# Redesigning a minibinder for a phasin domain-containing protein

The target is a phasin domain-containing protein from Alphaproteobacteria.

Target sequence: MTTQVSQSTGLDHVSKALQAVHKHLLTFQTEQTGFNGSPLQLFDRVTKDGAFAWLKPLRDTIVSIDQRLADEKPISDEETKAFGNQCRSLLDAKSGPFRDGLNAAYQSHPEAILAVATARRSVEAIK

Starting binder sequence: SFKDQIKELKEKLEEVKNNLAEQIFFRLFLDDKEEYLDEMEASDEEKKDKQIAKDLAKEAKKLFSKDGLKELLKQ

All structures and binding effects described here are computed predictions, not laboratory measurements.

## Candidate 1: A21P and F26L

With the starting binder as the reference, what do A21P and F26L do together in its second helix?

Result: The candidate is superior by the score and becomes the reference, so both swaps carry forward. Binder Ala21 only grazes target Val63 and Gln67, whereas proline rests against Gln67. At binder position 26, leucine keeps the contact with target Phe43 but gives up the one with Leu40. A later reversal of F26L makes little difference, which points to proline as the likelier source of the gain.

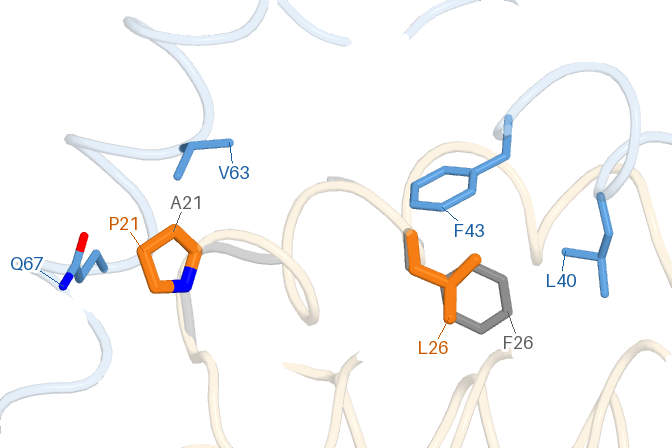
F26L and A21P near target Leu40, Phe43, Val63 and Gln67, with old side chains gray, new ones orange and target residues blue. The close-ups each come from a single predicted structure, whose polar contacts are dashed; the discussion ignores those that don't recur across predictions.

## Candidate 2: F25L and F29N

What happens when F25L and F29N replace two aromatic residues in helix 2?

Result: By the score, the pair is far inferior to the reference. Binder Phe25 lies against target Phe43, Thr47 and Arg59, while leucine reaches Arg59 and Val63. Binder Phe29 covers a hydrophobic patch of target Leu26, Leu42, Phe43 and Val46, of which the small, polar asparagine retains only Phe43. Uncovering that patch is a plausible cost, although this candidate cannot separate the two swaps.

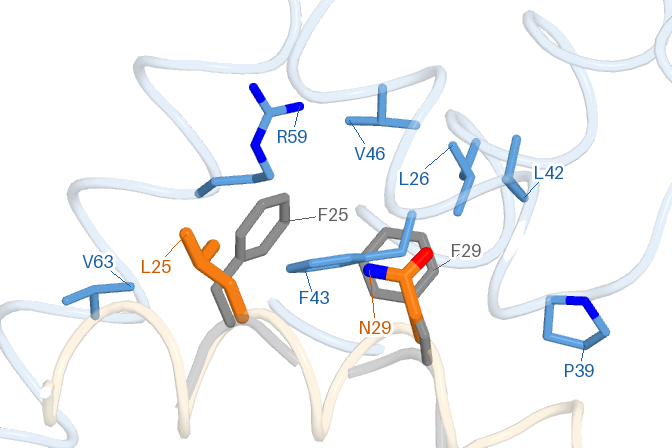
F29N and F25L among target Leu26, Leu42, Phe43, Val46, Arg59 and Val63.

## Candidate 3: K66I

How does the binder respond to K66I in helix 4?

Result: This swap is superior by the score and joins the reference. Binder Lys66 forms a salt bridge with target Asp12; isoleucine instead packs against target Asp66 and Leu69. Salt bridges on flexible side chains compete with water, so covering nonpolar surface beside target Leu69 may be worth more than the charge pair.

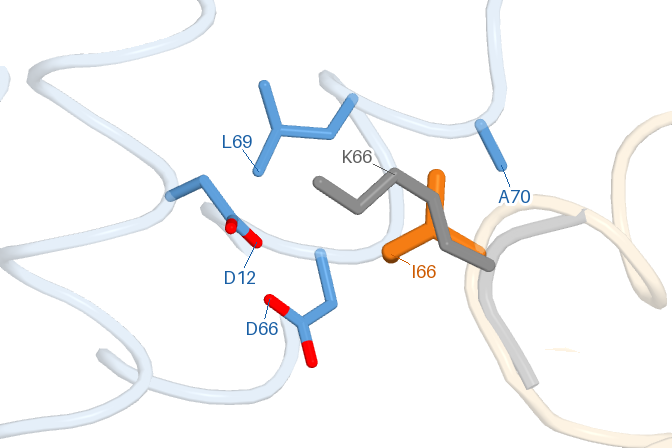
K66I with target Asp12, Asp66, Leu69 and Ala70.

## Candidate 4: L9P and K33N

What follows from combining L9P in helix 1 with K33N in helix 2?

Result: The combination is far inferior by the score and is dropped. Binder position 9 still touches target Leu40, and position 33 still touches target Pro39 and Leu40. Elsewhere, binder Phe29 gains target Pro39 and binder Leu69 loses target Ala70. These modest shifts hardly explain the outcome. Proline, which lacks a backbone amide hydrogen, may disrupt helix 1, but neither swap is tested alone.

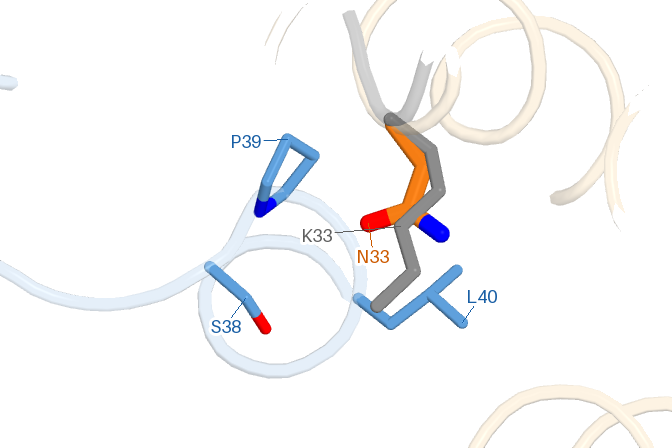
K33N beside target Ser38, Pro39 and Leu40.

## Candidate 5: F29T

How does F29T, a small side chain in place of a ring, compare with the reference?

Result: Threonine is far inferior by the score, so binder Phe29 stays. The new residue touches target Pro39, Leu42 and Phe43 but cannot reach Leu26 or Val46. Other contacts rearrange: binder Asp32 and Lys33 pick up target Leu26 and Leu42 respectively, while binder Glu8 loses target Leu40 and its hydrogen bond to Ser38. The patch appears to need a large nonpolar side chain, and threonine's weak preference for helices may add to the cost.

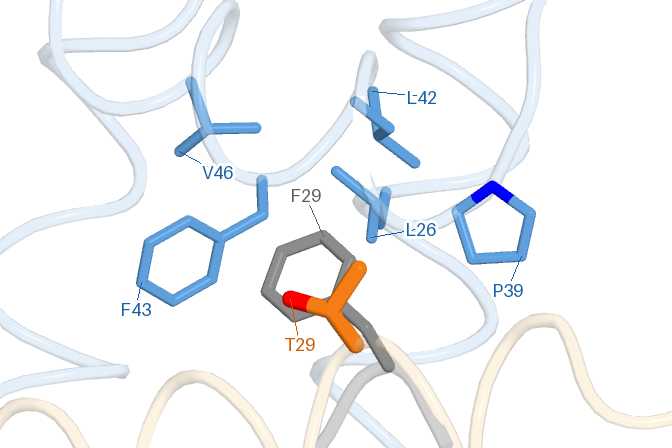
F29T facing target Leu26, Pro39, Leu42, Phe43 and Val46.

## Candidate 6: L26F

What does L26F, a return to the starting residue, change?

Result: The candidate is about level by the score, and the reference keeps leucine. Phenylalanine at binder position 26 touches target Leu40 as well as Phe43, while binder Lys12 loses its contact with Phe43. The changes may offset each other, and either hydrophobic residue seems to serve.

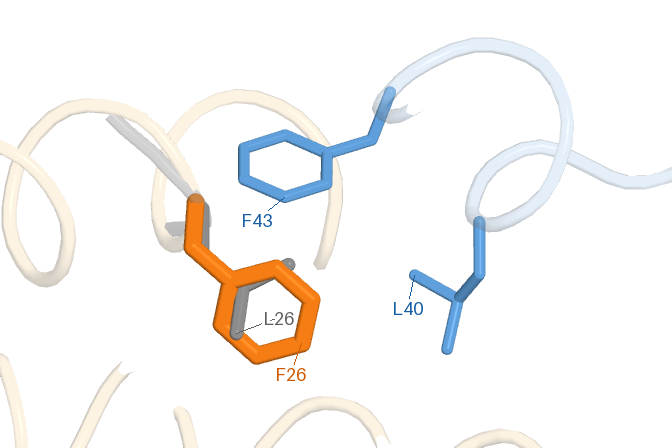
L26F next to target Leu40 and Phe43.

## Candidate 7: L26P

And what about L26P at the same position?

Result: Proline here is far inferior by the score and is not kept. Binder Leu26 rests on target Phe43, but the variant cannot be placed reliably on the target, so its contacts are unknown. A proline at this point probably distorts helix 2, which carries much of the interface.

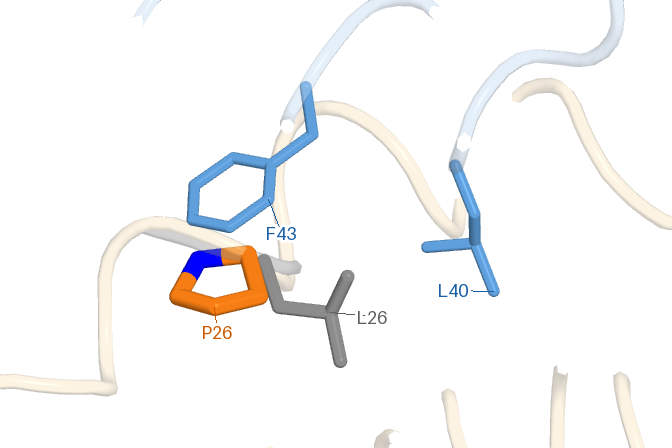
L26P shown with target Leu40 and Phe43.

## Candidate 8: E35Y

What is the effect of E35Y, farther along helix 2?

Result: The score marks it as far inferior, leaving the reference unchanged. Binder Glu35 can form a salt bridge with target Lys23, whereas tyrosine finds no consistent partner. Binder Asp32 also loses its own bridge to Lys23 and its contact with target Pro39. This suggests that acidic residues facing Lys23 help position this part of the helix.

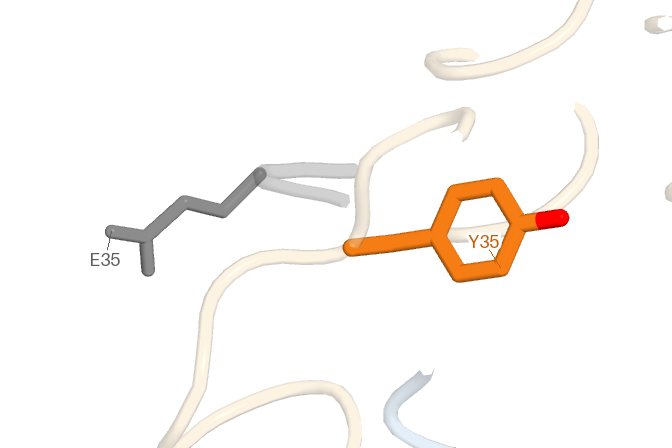
E35Y with the old binder laid onto the new pose, and no target residue near enough to draw.

## Candidate 9: L26Q

How does L26Q, which puts an amide side chain in helix 2, fare?

Result: It is far inferior by the score, and leucine remains. Where binder Leu26 has a defined contact with target Phe43, the glutamine variant has no dependable predicted arrangement. Glutamine generally suits helices, so the likely problem is its polarity beside the target's aromatic ring.

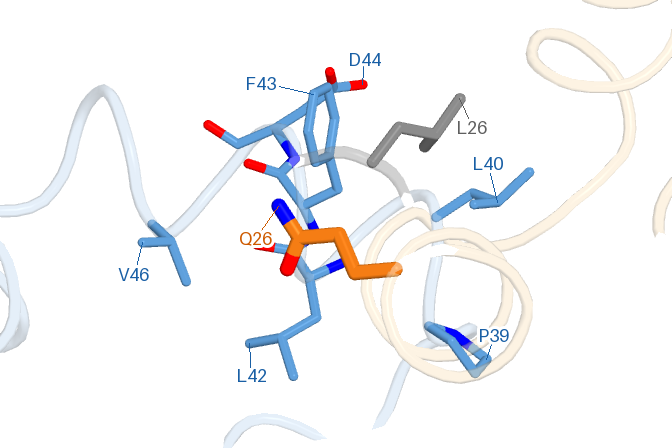
L26Q laid onto the earlier design's pose, near target Leu40, Leu42, Phe43 and Asp44.

## Candidate 10: L26F and F29L

What if L26F and F29L make a leucine and a phenylalanine trade places?

Result: The exchange proves far inferior by the score and is discarded. Binder Phe26 adds target Leu40 to its Phe43 contact, but binder Leu29 holds only Phe43, losing target Leu26, Leu42 and Val46. Since L26F alone is roughly neutral, F29L is the probable cause. Position 29 seems to need the ring's size and shape as well as its hydrophobicity.

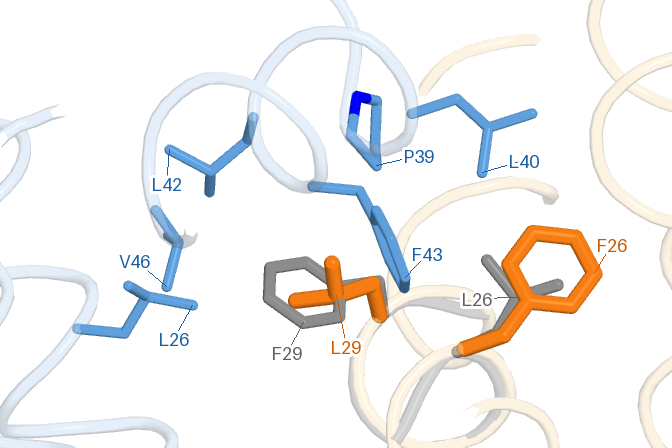
F29L and L26F among target Leu26, Leu40, Leu42, Phe43 and Val46.

## Candidate 11: F25I

What comes of F25I, a branched aliphatic residue in place of another helix 2 ring?

Result: Candidate and reference are about equal by the score, and binder Phe25 is retained. Isoleucine keeps target Phe43 and exchanges Val46, Thr47 and Arg59 for Val63, which binder Pro21 now touches too. Position 25 apparently can do without a ring when other nonpolar packing takes its place.

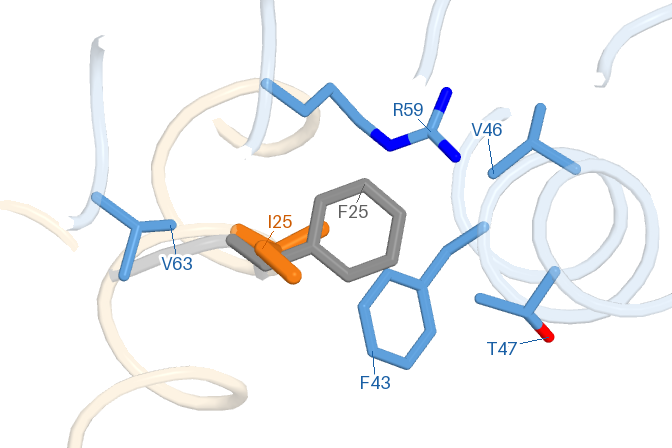
F25I with target Phe43, Val46, Thr47, Arg59 and Val63.

## Candidate 12: L26K and Y36F

How do L26K and Y36F behave together?

Result: They are far inferior by the score, and neither carries forward. In the reference, binder Leu26 meets target Phe43 and binder Tyr36 meets target Ser38 and Pro39; the variant's placement is too uncertain to assign contacts. A charge beside Phe43 is a reasonable suspect given the glutamine result, though removing the tyrosine hydroxyl could also matter.

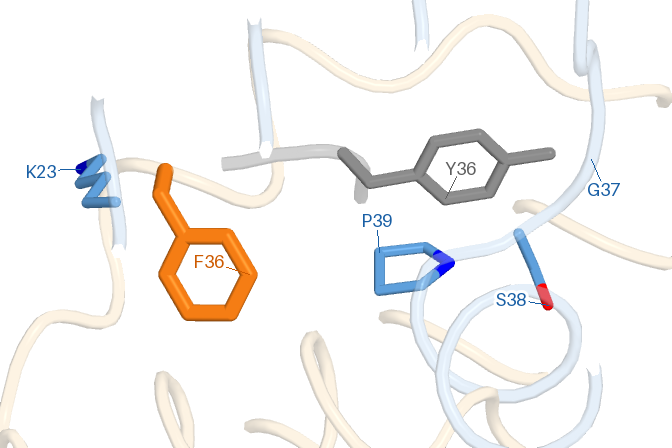
Y36F laid onto the earlier design's pose, near target Lys23, Gly37, Ser38 and Pro39.

## Candidate 13: I24A and Y36I

What do I24A and Y36I do at widely separated points on helix 2?

Result: This candidate is inferior by the score, so the reference stands. Binder Ile24 spans target Val63, Asp66 and Gln67, while alanine reaches only Val63. Isoleucine at binder position 36 keeps target Pro39 but loses Ser38. Binder Leu20 and Leu69 also part from target Gln67 and Ala70 respectively. Thinner packing probably explains the decline, with each swap's share unknown.

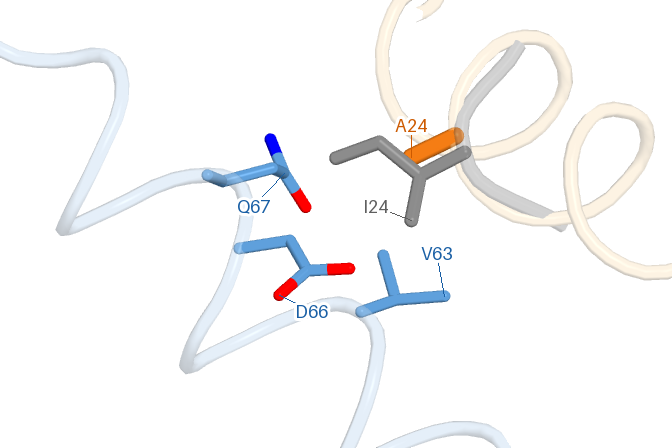
I24A opposite target Val63, Asp66 and Gln67.

## Candidate 14: I66V

What happens when I66V shortens a helix 4 side chain by one carbon?

Result: The score is essentially unchanged, and binder Ile66 stays. Valine touches the same target residues, Asp66 and Leu69, and binder Arg27 gains a hydrogen bond to target Gln19. Either branched nonpolar residue seems sufficient at this site.

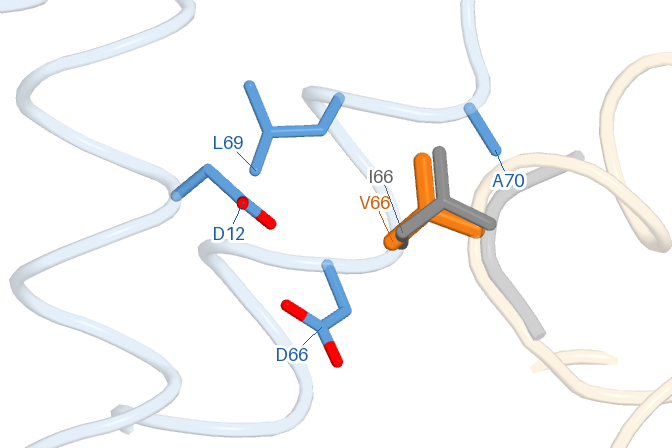
I66V with target Asp12, Asp66, Leu69 and Ala70.

## Candidate 15: P21R

How does P21R, with its long charged side chain, compare?

Result: It roughly ties by the score, and the reference retains proline. Binder Pro21 touches target Gln67; arginine packs against target Val63 and Gln67 and forms hydrogen bonds with Ser64 and Gln67. Meanwhile, binder Phe25 loses target Val46. The new bonds may only repay the cost of ordering arginine and removing its surrounding water.

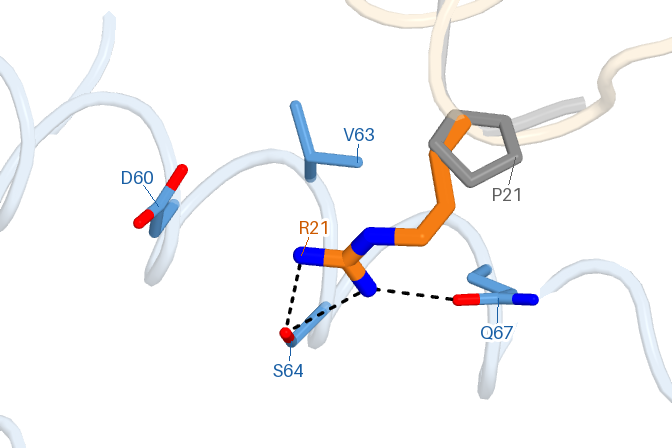
P21R near target Asp60, Val63, Ser64 and Gln67.

## Candidate 16: K70Y

What does K70Y bring to helix 4?

Result: Tyrosine is inferior by the score and is set aside. Both side chains lie against target Ala70 and Glu72. Binder Pro21 gains target Val63, but binder Leu69 loses target Ala70. Lysine's positive charge may suit the neighborhood of Glu72, or the bulky ring may disturb adjacent packing.

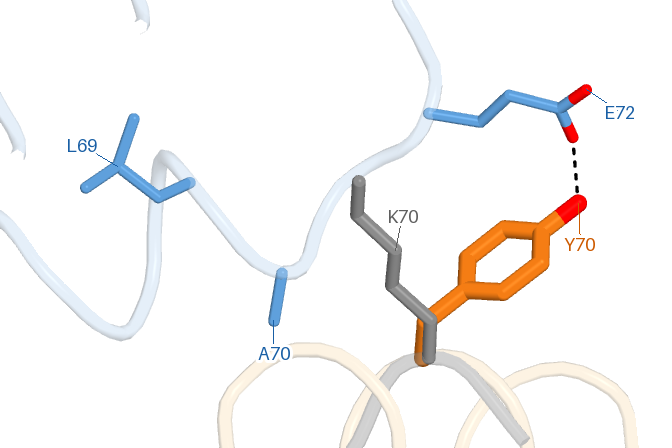
K70Y beside target Leu69, Ala70 and Glu72.

## Candidate 17: L28M

What follows from L28M in helix 2?

Result: By the score, methionine is superior, and it enters the reference. Binder Leu28 touches target Gln19 and Ile62; methionine keeps both and extends to His22. Binder Pro21 also gains target Val63, while binder Phe29 loses target Val46. The longer, unbranched side chain probably fits this surface more closely, and its sulfur can pack favorably against a histidine ring.

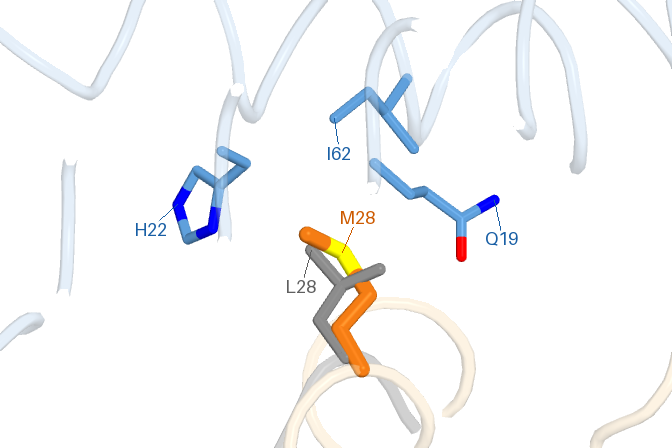
L28M among target Gln19, His22 and Ile62.

## Candidate 18: L9Y and D32Y

How do two tyrosines, L9Y in helix 1 and D32Y in helix 2, affect the design?

Result: The pair is far inferior by the score and is not adopted. Binder position 9 still touches target Leu40. Binder Tyr32 packs against target Lys23, Leu26 and Leu42, but gives up aspartate's salt bridge with Lys23 and its contact with Pro39. Among other shifts, binder Met28 loses target Gln19. The missing charge pair echoes E35Y and may be responsible, although L9Y cannot be excluded.

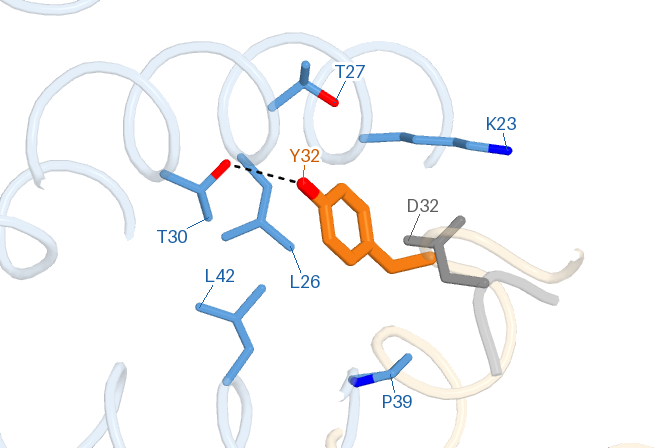
D32Y near target Lys23, Leu26, Pro39 and Leu42.

## Which design comes out on top?

Candidate 17 is the best overall. It carries A21P, F26L, L28M and K66I, is far superior to the starting binder by the score, and has a confidently predicted interface.

Final binder sequence: SFKDQIKELKEKLEEVKNNLPEQIFLRMFLDDKEEYLDEMEASDEEKKDKQIAKDLAKEAKKLFSIDGLKELLKQ

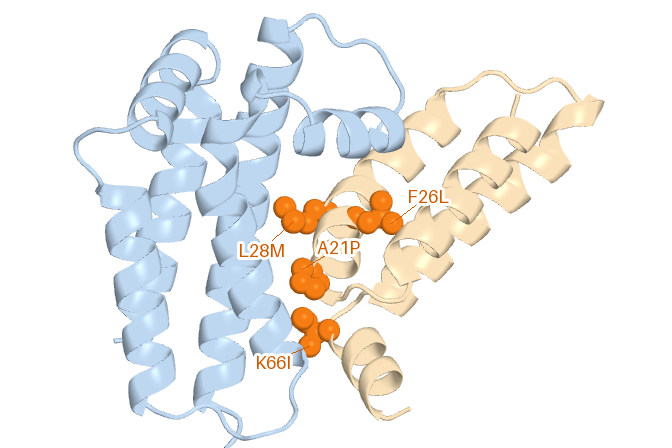
The whole final complex, with the target pale blue, the binder pale orange and side chains that differ from the start as orange spheres.

## What does this target want from a binder?

The predictions favor a helix that covers the hydrophobic patch around target Phe43. Binder position 29 does best with phenylalanine, position 26 takes leucine or phenylalanine, and position 25 accepts phenylalanine or isoleucine. Beside this core, they favor methionine at binder position 28, reaching target His22, and isoleucine or valine at 66, against target Leu69. Proline and arginine serve about equally at binder position 21.

Around the edges, the predictions favor keeping binder Asp32 and Glu35 near target Lys23, and binder Lys70 near target Glu72. They argue against smaller residues at binder position 29, proline or polar residues at 26, shrinking Ile24 and Tyr36 together, and replacing those charged edge residues with tyrosine. Proline at binder position 9 is also suspect, though it is tested only alongside another swap.